The target is the regulatory protein GemA from Gammaproteobacteria.

Target sequence: MTARKTLYGLVHKGAEVKFGCLPTDERDAAYRDWLAMRTGQRSCKGLTELQLAALVRELKRDGSLADYRPGGKAPDRPTDAQWRKLAALCKELNWQGGLDDPALDRFCQRTAHVSKARFLTKGLISQVITGLEKWIAGGAQ

Starting minibinder: SNLMKALAKLLKEAKYMVAKIRRMVANGEDKDEAIYEAGEQIDRHEDMIEDNPKKLSKKAKAKLKSYVKQFKKFL

Modelled complex:
């Protein structure tokens, strides 16, 4: 089993996690756009081992390959305290779905450029929390 | 046409490859090899759709997407 074949498979495994909460008909396009932004190509077939390794490093950093973490802690996932804070803000806004509320997802799309709140990293959830706090302070009702 | 022959060949191979990968997993063979083979099949099927958006029927696209869903279960 070559290193390239291993990395190729890991890109697919991580991409399934990264884009798995998108509607089924949008997942392939999002995956291909992500590849193109990183490598200039819309398919993994032509990518070098170095390019595949770079994609795998990104997937590890954002938690998409969480069970593949050589030598370190879990990647930048939000803490339980950050999730509780976000849920409390959703409650303050009367978003009845809480962390699953479509309004939260739309806010995350605008501010953090992720399709769903569950894809927030530690840094991105901090930005969303700050944004919601400012919105509430500005008289959101 | 050459596209329809390529499609038929891909779908016939897909049926075989699902069974092959399932046996690899059941036999406790190298999981990394099974993931590689699944990823390659996903690419073949999604590339067929990407490269032929207007020439494939709705039924053909649905069949290709059905196999992609099956192969993704091995990831």

All structures and binding effects here are model predictions, so experiments might show something different.

## Mutant 1: E46L

In the starting binder, our first template, Glu46 of helix 2 rests against the target's like-charged Asp28. After E46L, does the binder bind more or less avidly?

Far less avidly, the model predicts. No reliable bound structure emerges, so contacts cannot explain why removing an apparent repulsion hurts.

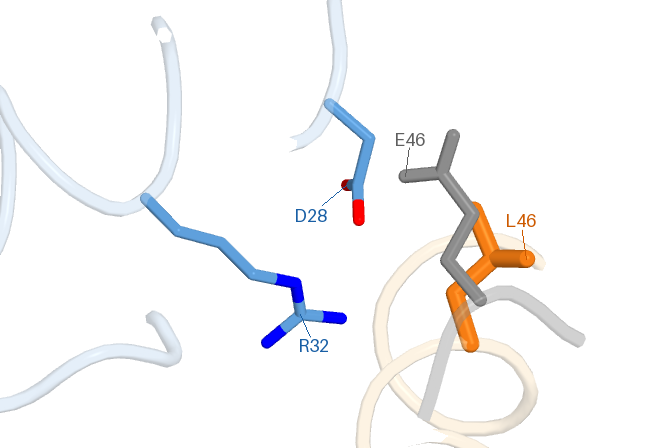
E46L near target Asp28 and Arg32, with the old side chain gray, the new one orange and target residues blue. Dashes in these pictures mark polar contacts in a single prediction; the text counts only contacts that most of the models share.

## Mutant 2: A34I and K69R

Neither binder Ala34 (helix 2) nor Lys69 (helix 3) touches the target consistently. Would you keep the A34I/K69R mutant or drop it?

Keep it; predicted binding improves greatly, and it becomes the template. Neither new residue makes a lasting contact, but binder Asp32 now packs against and hydrogen-bonds to target Tyr68. The benefit is probably indirect and cannot be assigned to either mutation.

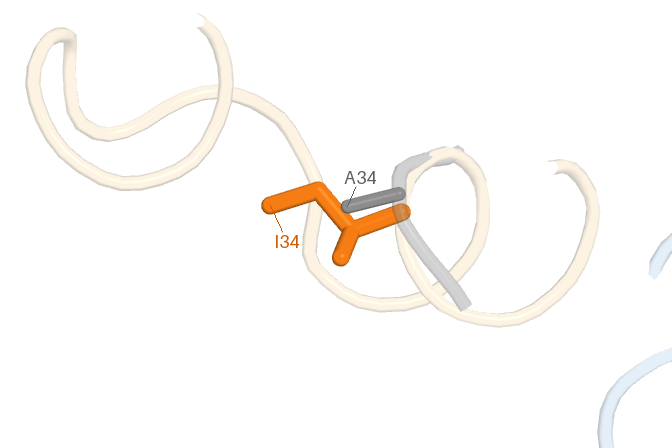
A34I, with no target residue close enough to draw.

## Mutant 3: G28Y and E40W

The binder's loop residue Gly28 grazes target Lys73, and its helix 2 residue Glu40 grazes target Tyr8. What consequence do G28Y and E40W have for binding?

Computed binding becomes much weaker, with no dependable placement of the binder. One or both bulky rings may lack room.

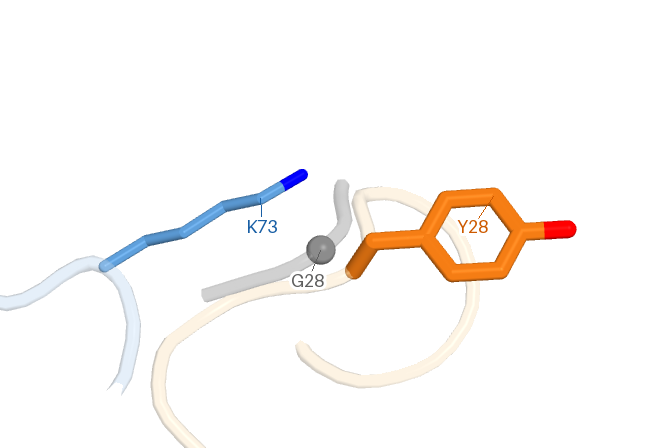
G28Y near target Lys73.

## Mutant 4: G39S

Binder Gly39, in helix 2, makes a backbone hydrogen bond with target His12. Does G39S make binding more or less avid?

Apparently neither; predicted binding is about the same, and the template stays. Serine touches target Tyr8 and His12, while binder Glu46 loses a backbone hydrogen bond with target Arg32. A small side chain seems to fit without adding much.

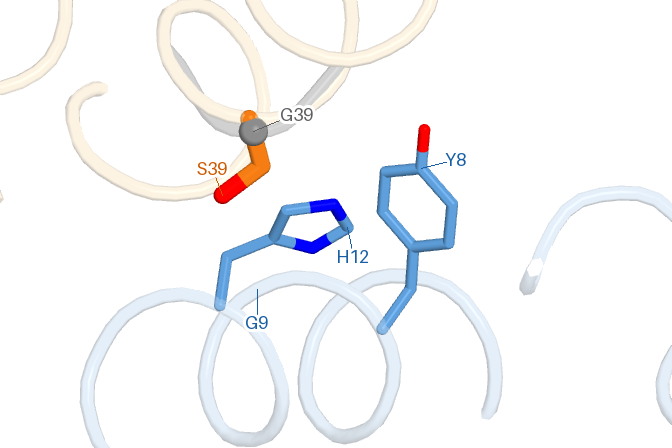
G39S beside target Tyr8, Gly9 and His12.

## Mutant 5: I35Q and E46K

On binder helix 2, Ile35 lies against target Gly9 and Lys13, while Glu46 meets target Asp28 and Arg32. Is the I35Q/E46K mutant worth keeping?

Drop it; modelled binding suffers badly. The lysine forms a salt bridge with target Asp28, but the glutamine retains only the Gly9 contact, and binder Asp32 lets go of target Tyr68. Lost nonpolar packing may outweigh the new charge pair, though neither mutation is tested alone.

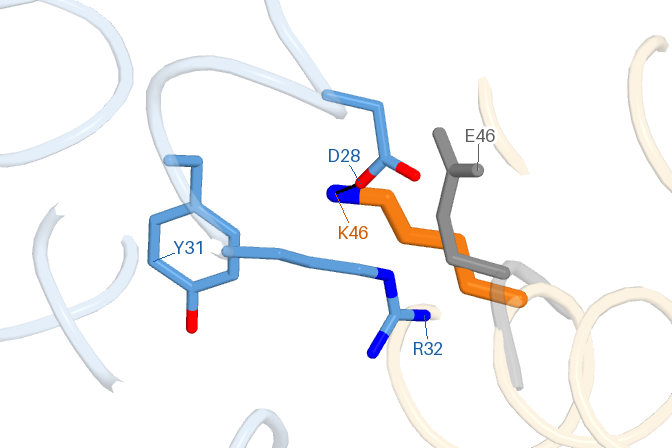
E46K beside target Asp28, Tyr31 and Arg32.

## Mutant 6: Y36R and E46N

Binder Tyr36, in helix 2, nestles against target Met1, Lys5 and Tyr8, and binder Glu46 contacts target Asp28 and Arg32. What do Y36R and E46N do to binding?

It is predicted to become much weaker, and no trustworthy complex forms. Either mutation could be responsible.

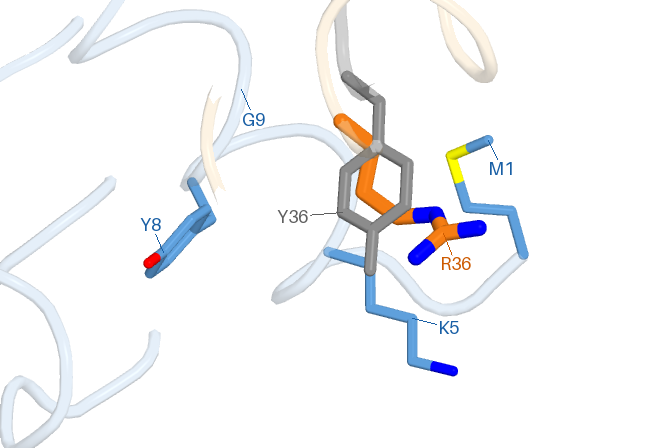
Y36R among target Met1, Lys5, Tyr8 and Gly9.

## Mutant 7: Y36R

Y36R alone replaces the ring lying against target Met1, Lys5 and Tyr8. Does the binder hold on more or less avidly?

Far less avidly in the model, which again finds no convincing arrangement. This mutation is thus damaging without E46N. Arginine probably sacrifices aromatic packing while bringing positive charge near target Lys5.

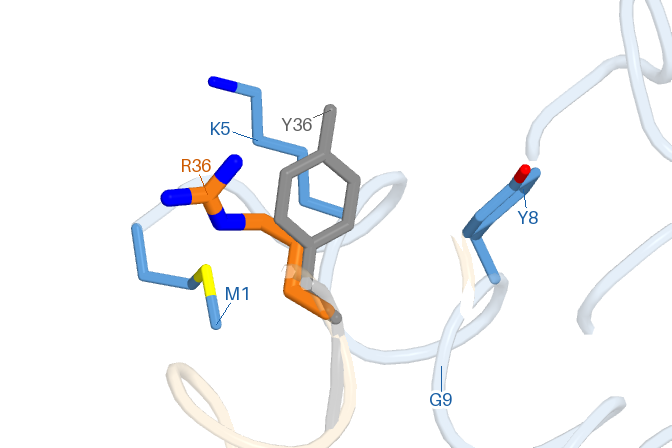
Y36R with target Met1, Lys5, Tyr8 and Gly9.

## Mutant 8: G39Y

G39Y adds a large ring where the binder's glycine has a backbone hydrogen bond with target His12. Would you keep it or drop it?

Drop it; predicted binding suffers. Tyrosine touches target Tyr8, Gly9, His12 and Lys13 and hydrogen-bonds to Glu16, but the binder shifts. Despite gains elsewhere, its Asp32 leaves target Tyr68 and its Ile35 leaves target Gly9. A space that accepts serine seems too tight for tyrosine.

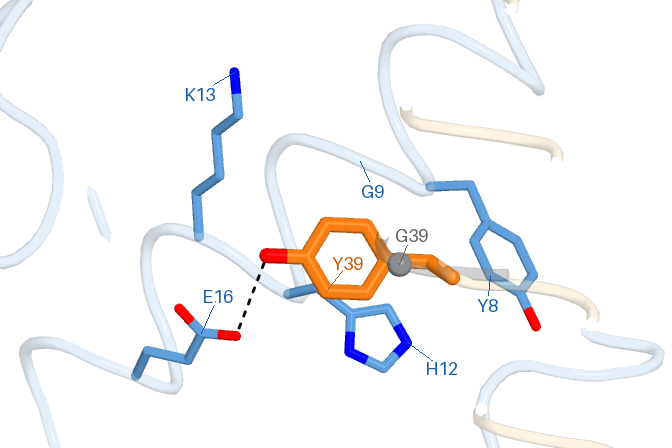
G39Y among target Tyr8, Gly9, His12, Lys13 and Glu16.

## Mutant 9: E33L and I35L

In binder helix 2, Glu33 touches target Met1, and Ile35 touches target Gly9 and Lys13. What consequence do E33L and I35L have?

Essentially none for computed binding, so the template stays. The leucines keep the same partners, and binder Lys31 gains contact with target Tyr68. Leucine apparently supplies comparable packing at both sites.

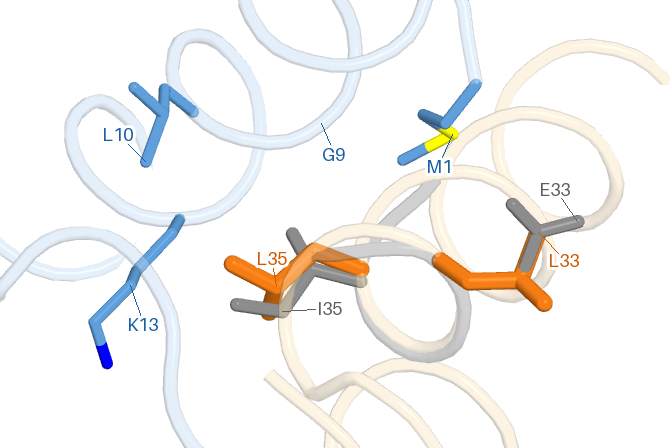
E33L and I35L near target Met1, Gly9, Leu10 and Lys13.

## Mutant 10: L75F

The binder's terminal Leu75 sits against target His12, Lys13 and Glu16, with a backbone hydrogen bond to Lys13. After L75F, is binding more or less avid?

Much less avid, by prediction. Phenylalanine keeps all those contacts, though binder Asp32 stops packing against target Tyr68. The rigid ring may fit less well, but the contacts hardly explain so large a loss.

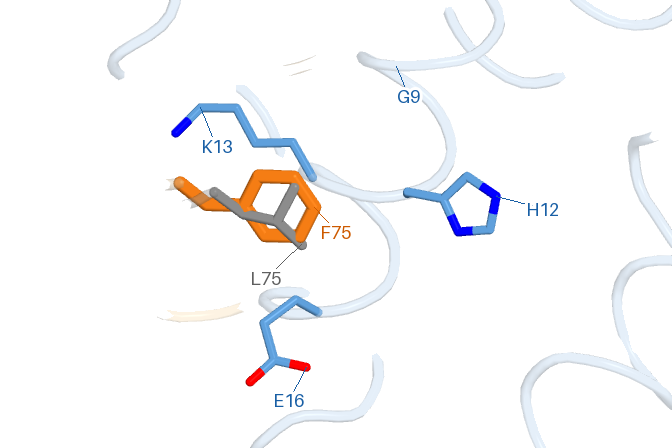
L75F beside target Gly9, His12, Lys13 and Glu16.

## Mutant 11: D32S and K72R

Binder Asp32 (helix 2) touches and hydrogen-bonds to target Tyr68, while binder Lys72 (helix 3) forms a salt bridge with target Glu16. Would you keep D32S with K72R?

Drop the pair; modelled binding weakens. Serine only brushes target Met1, Thr6 and Tyr68. Arginine keeps the salt bridge but meets target Arg27, and binder Lys31 nears target Lys13. Both the lost hydrogen bond and these like charges could contribute.

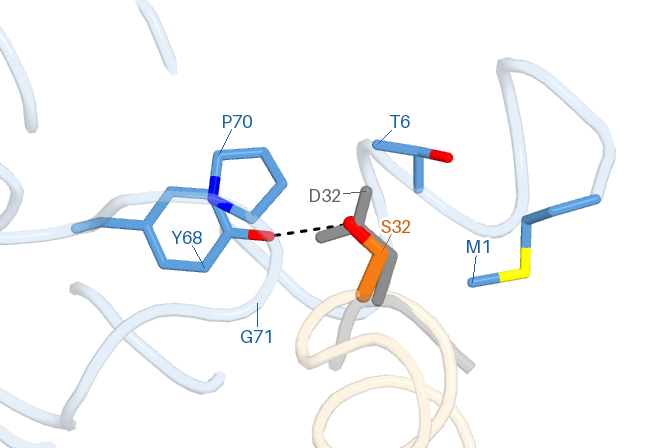
D32S near target Met1, Thr6 and Tyr68.

## Mutant 12: E46L

In the template carrying A34I and K69R, Glu46 adjoins target Asp28 and shares a backbone hydrogen bond with target Arg32. What consequence does E46L have here?

Predicted binding becomes stronger, and this mutant becomes the template. Leucine packs against target Asp28, Tyr31 and Arg32. Some packing by binder Asp32 and Ile35 is lost, but binder Asn27 and Gly28 gain backbone hydrogen bonds with target Lys73, and binder Asp30 pairs with target Arg77.

Trading repulsion for nonpolar packing plausibly helps, but the same mutation fares badly in mutant 1. The benefit seems to require A34I, K69R or both, perhaps to seat the binder.

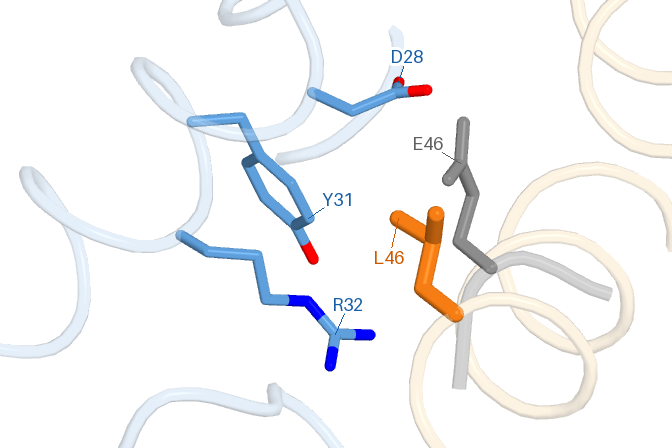
E46L beside target Asp28, Tyr31 and Arg32.

## Mutant 13: G28D and D30H

Binder loop residues Gly28 and Asp30 bond backbone to backbone with target Lys73. Asp30 also touches target Ala74 and pairs with Arg77. After G28D and D30H, does the binder bind more or less avidly?

Far less avidly, the model suggests, leaving its placement uncertain. The loop may need glycine's flexibility or accommodate histidine poorly; the effects cannot be separated.

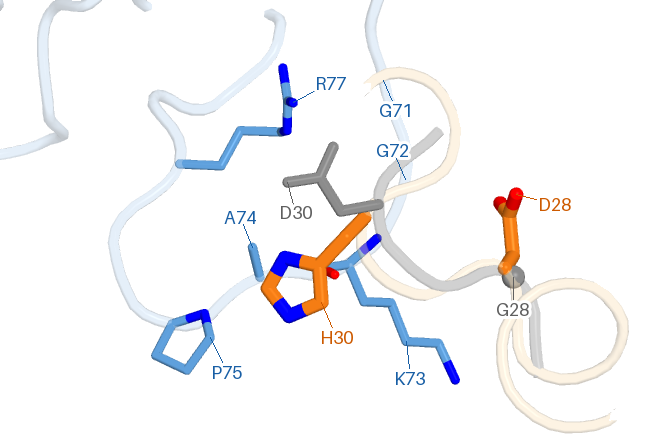
G28D and D30H near target Lys73, Ala74 and Arg77.

## Mutant 14: K31V and D43Y

On binder helix 2, Lys31 contacts target Tyr68 and Gly71. Binder Asp43 hydrogen-bonds to target Tyr8, His12 and Tyr31 and forms a salt bridge with Arg32. Would you keep or drop K31V with D43Y?

Drop it; computed binding suffers severely, and no credible complex emerges. Tyrosine probably disrupts the aspartate's polar network, although K31V may share the blame.

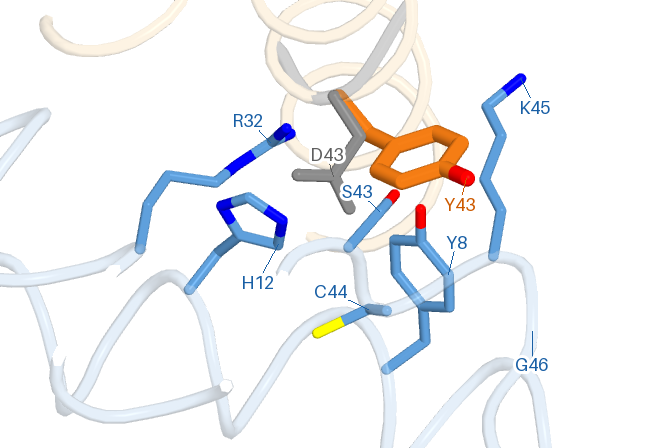
D43Y among target Tyr8, His12, Arg32 and Lys45.

## Mutant 15: D30K and L75M

Binder Asp30 engages target Lys73, Ala74 and Arg77, while binder Leu75 meets target His12, Lys13 and Glu16. How do D30K and L75M affect binding?

Hardly at all, by prediction, and the template stays. Methionine preserves leucine's contacts. Lysine merely skims target Gly71 and Gly72, and neighboring backbone hydrogen bonds to that target loop disappear. Those loop contacts may be dispensable, unless methionine compensates.

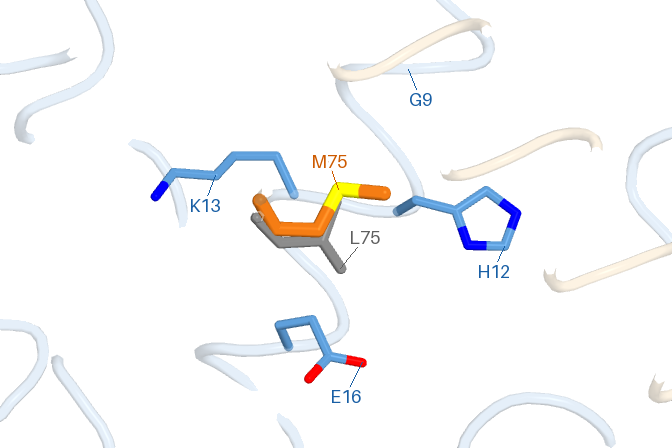
L75M beside target Gly9, His12, Lys13 and Glu16.

## Mutant 16: Y36D

Y36D puts a short acid in place of the binder ring resting on target Met1, Lys5 and Tyr8. Is binding more or less avid?

Far less avid in the model. Aspartate touches target Lys5 and hydrogen-bonds to Thr6. The binder shifts, pairing its Glu37 and Glu40 with target Lys5 but losing bonds to target Lys73 and Arg77. Since either charge fares badly at position 36, the ring's packing is probably what matters.

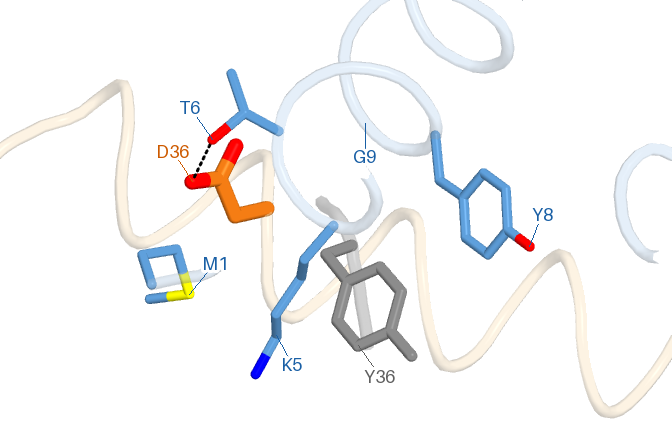
Y36D among target Met1, Lys5, Thr6 and Tyr8.

## What the predictions favor

The best design is mutant 12, which carries A34I, E46L and K69R and is predicted to bind far better than the start.

Its sequence: SNLMKALAKLLKEAKYMVAKIRRMVANGEDKDEIIYEAGEQIDRHLDMIEDNPKKLSKKAKAKLKSYVRQFKKFL

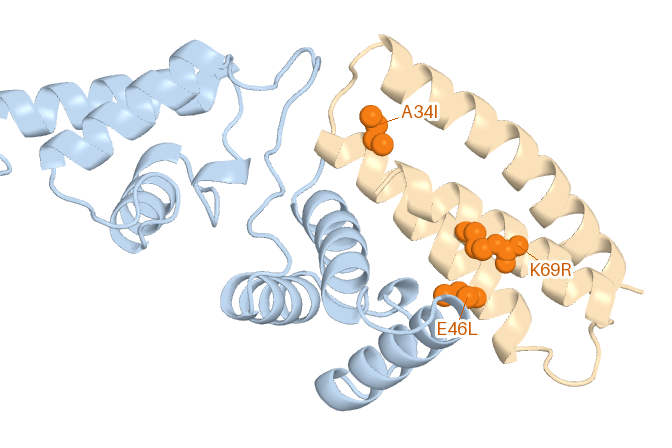
The whole final complex, with the target pale blue, the binder pale orange and side chains that differ from the start as orange spheres.

Binder helix 2 carries most of the modelled interface. The predictions favor an aromatic Tyr36 against target Met1, Lys5 and Tyr8, isoleucine or leucine at 35, and glycine or serine at 39 beside target His12. They also favor Leu46 beside target Asp28 and Tyr31, but only in the template with Ile34 and Arg69.

The favored polar contacts join binder Asp43 to target Tyr8, His12, Tyr31 and Arg32, binder Asp32 to target Tyr68, and binder Lys72 to target Glu16, though these positions are changed only in double mutants. Binder Asp47 and Glu50 also pair with target Arg32 but are never varied. At the binder's end, position 75 suits leucine and apparently methionine.

The predictions argue against charge at binder position 36 and aromatic rings at 39 or 75. Less certainly, they discourage replacing binder Gly28 or Asp43, or making position 35 polar.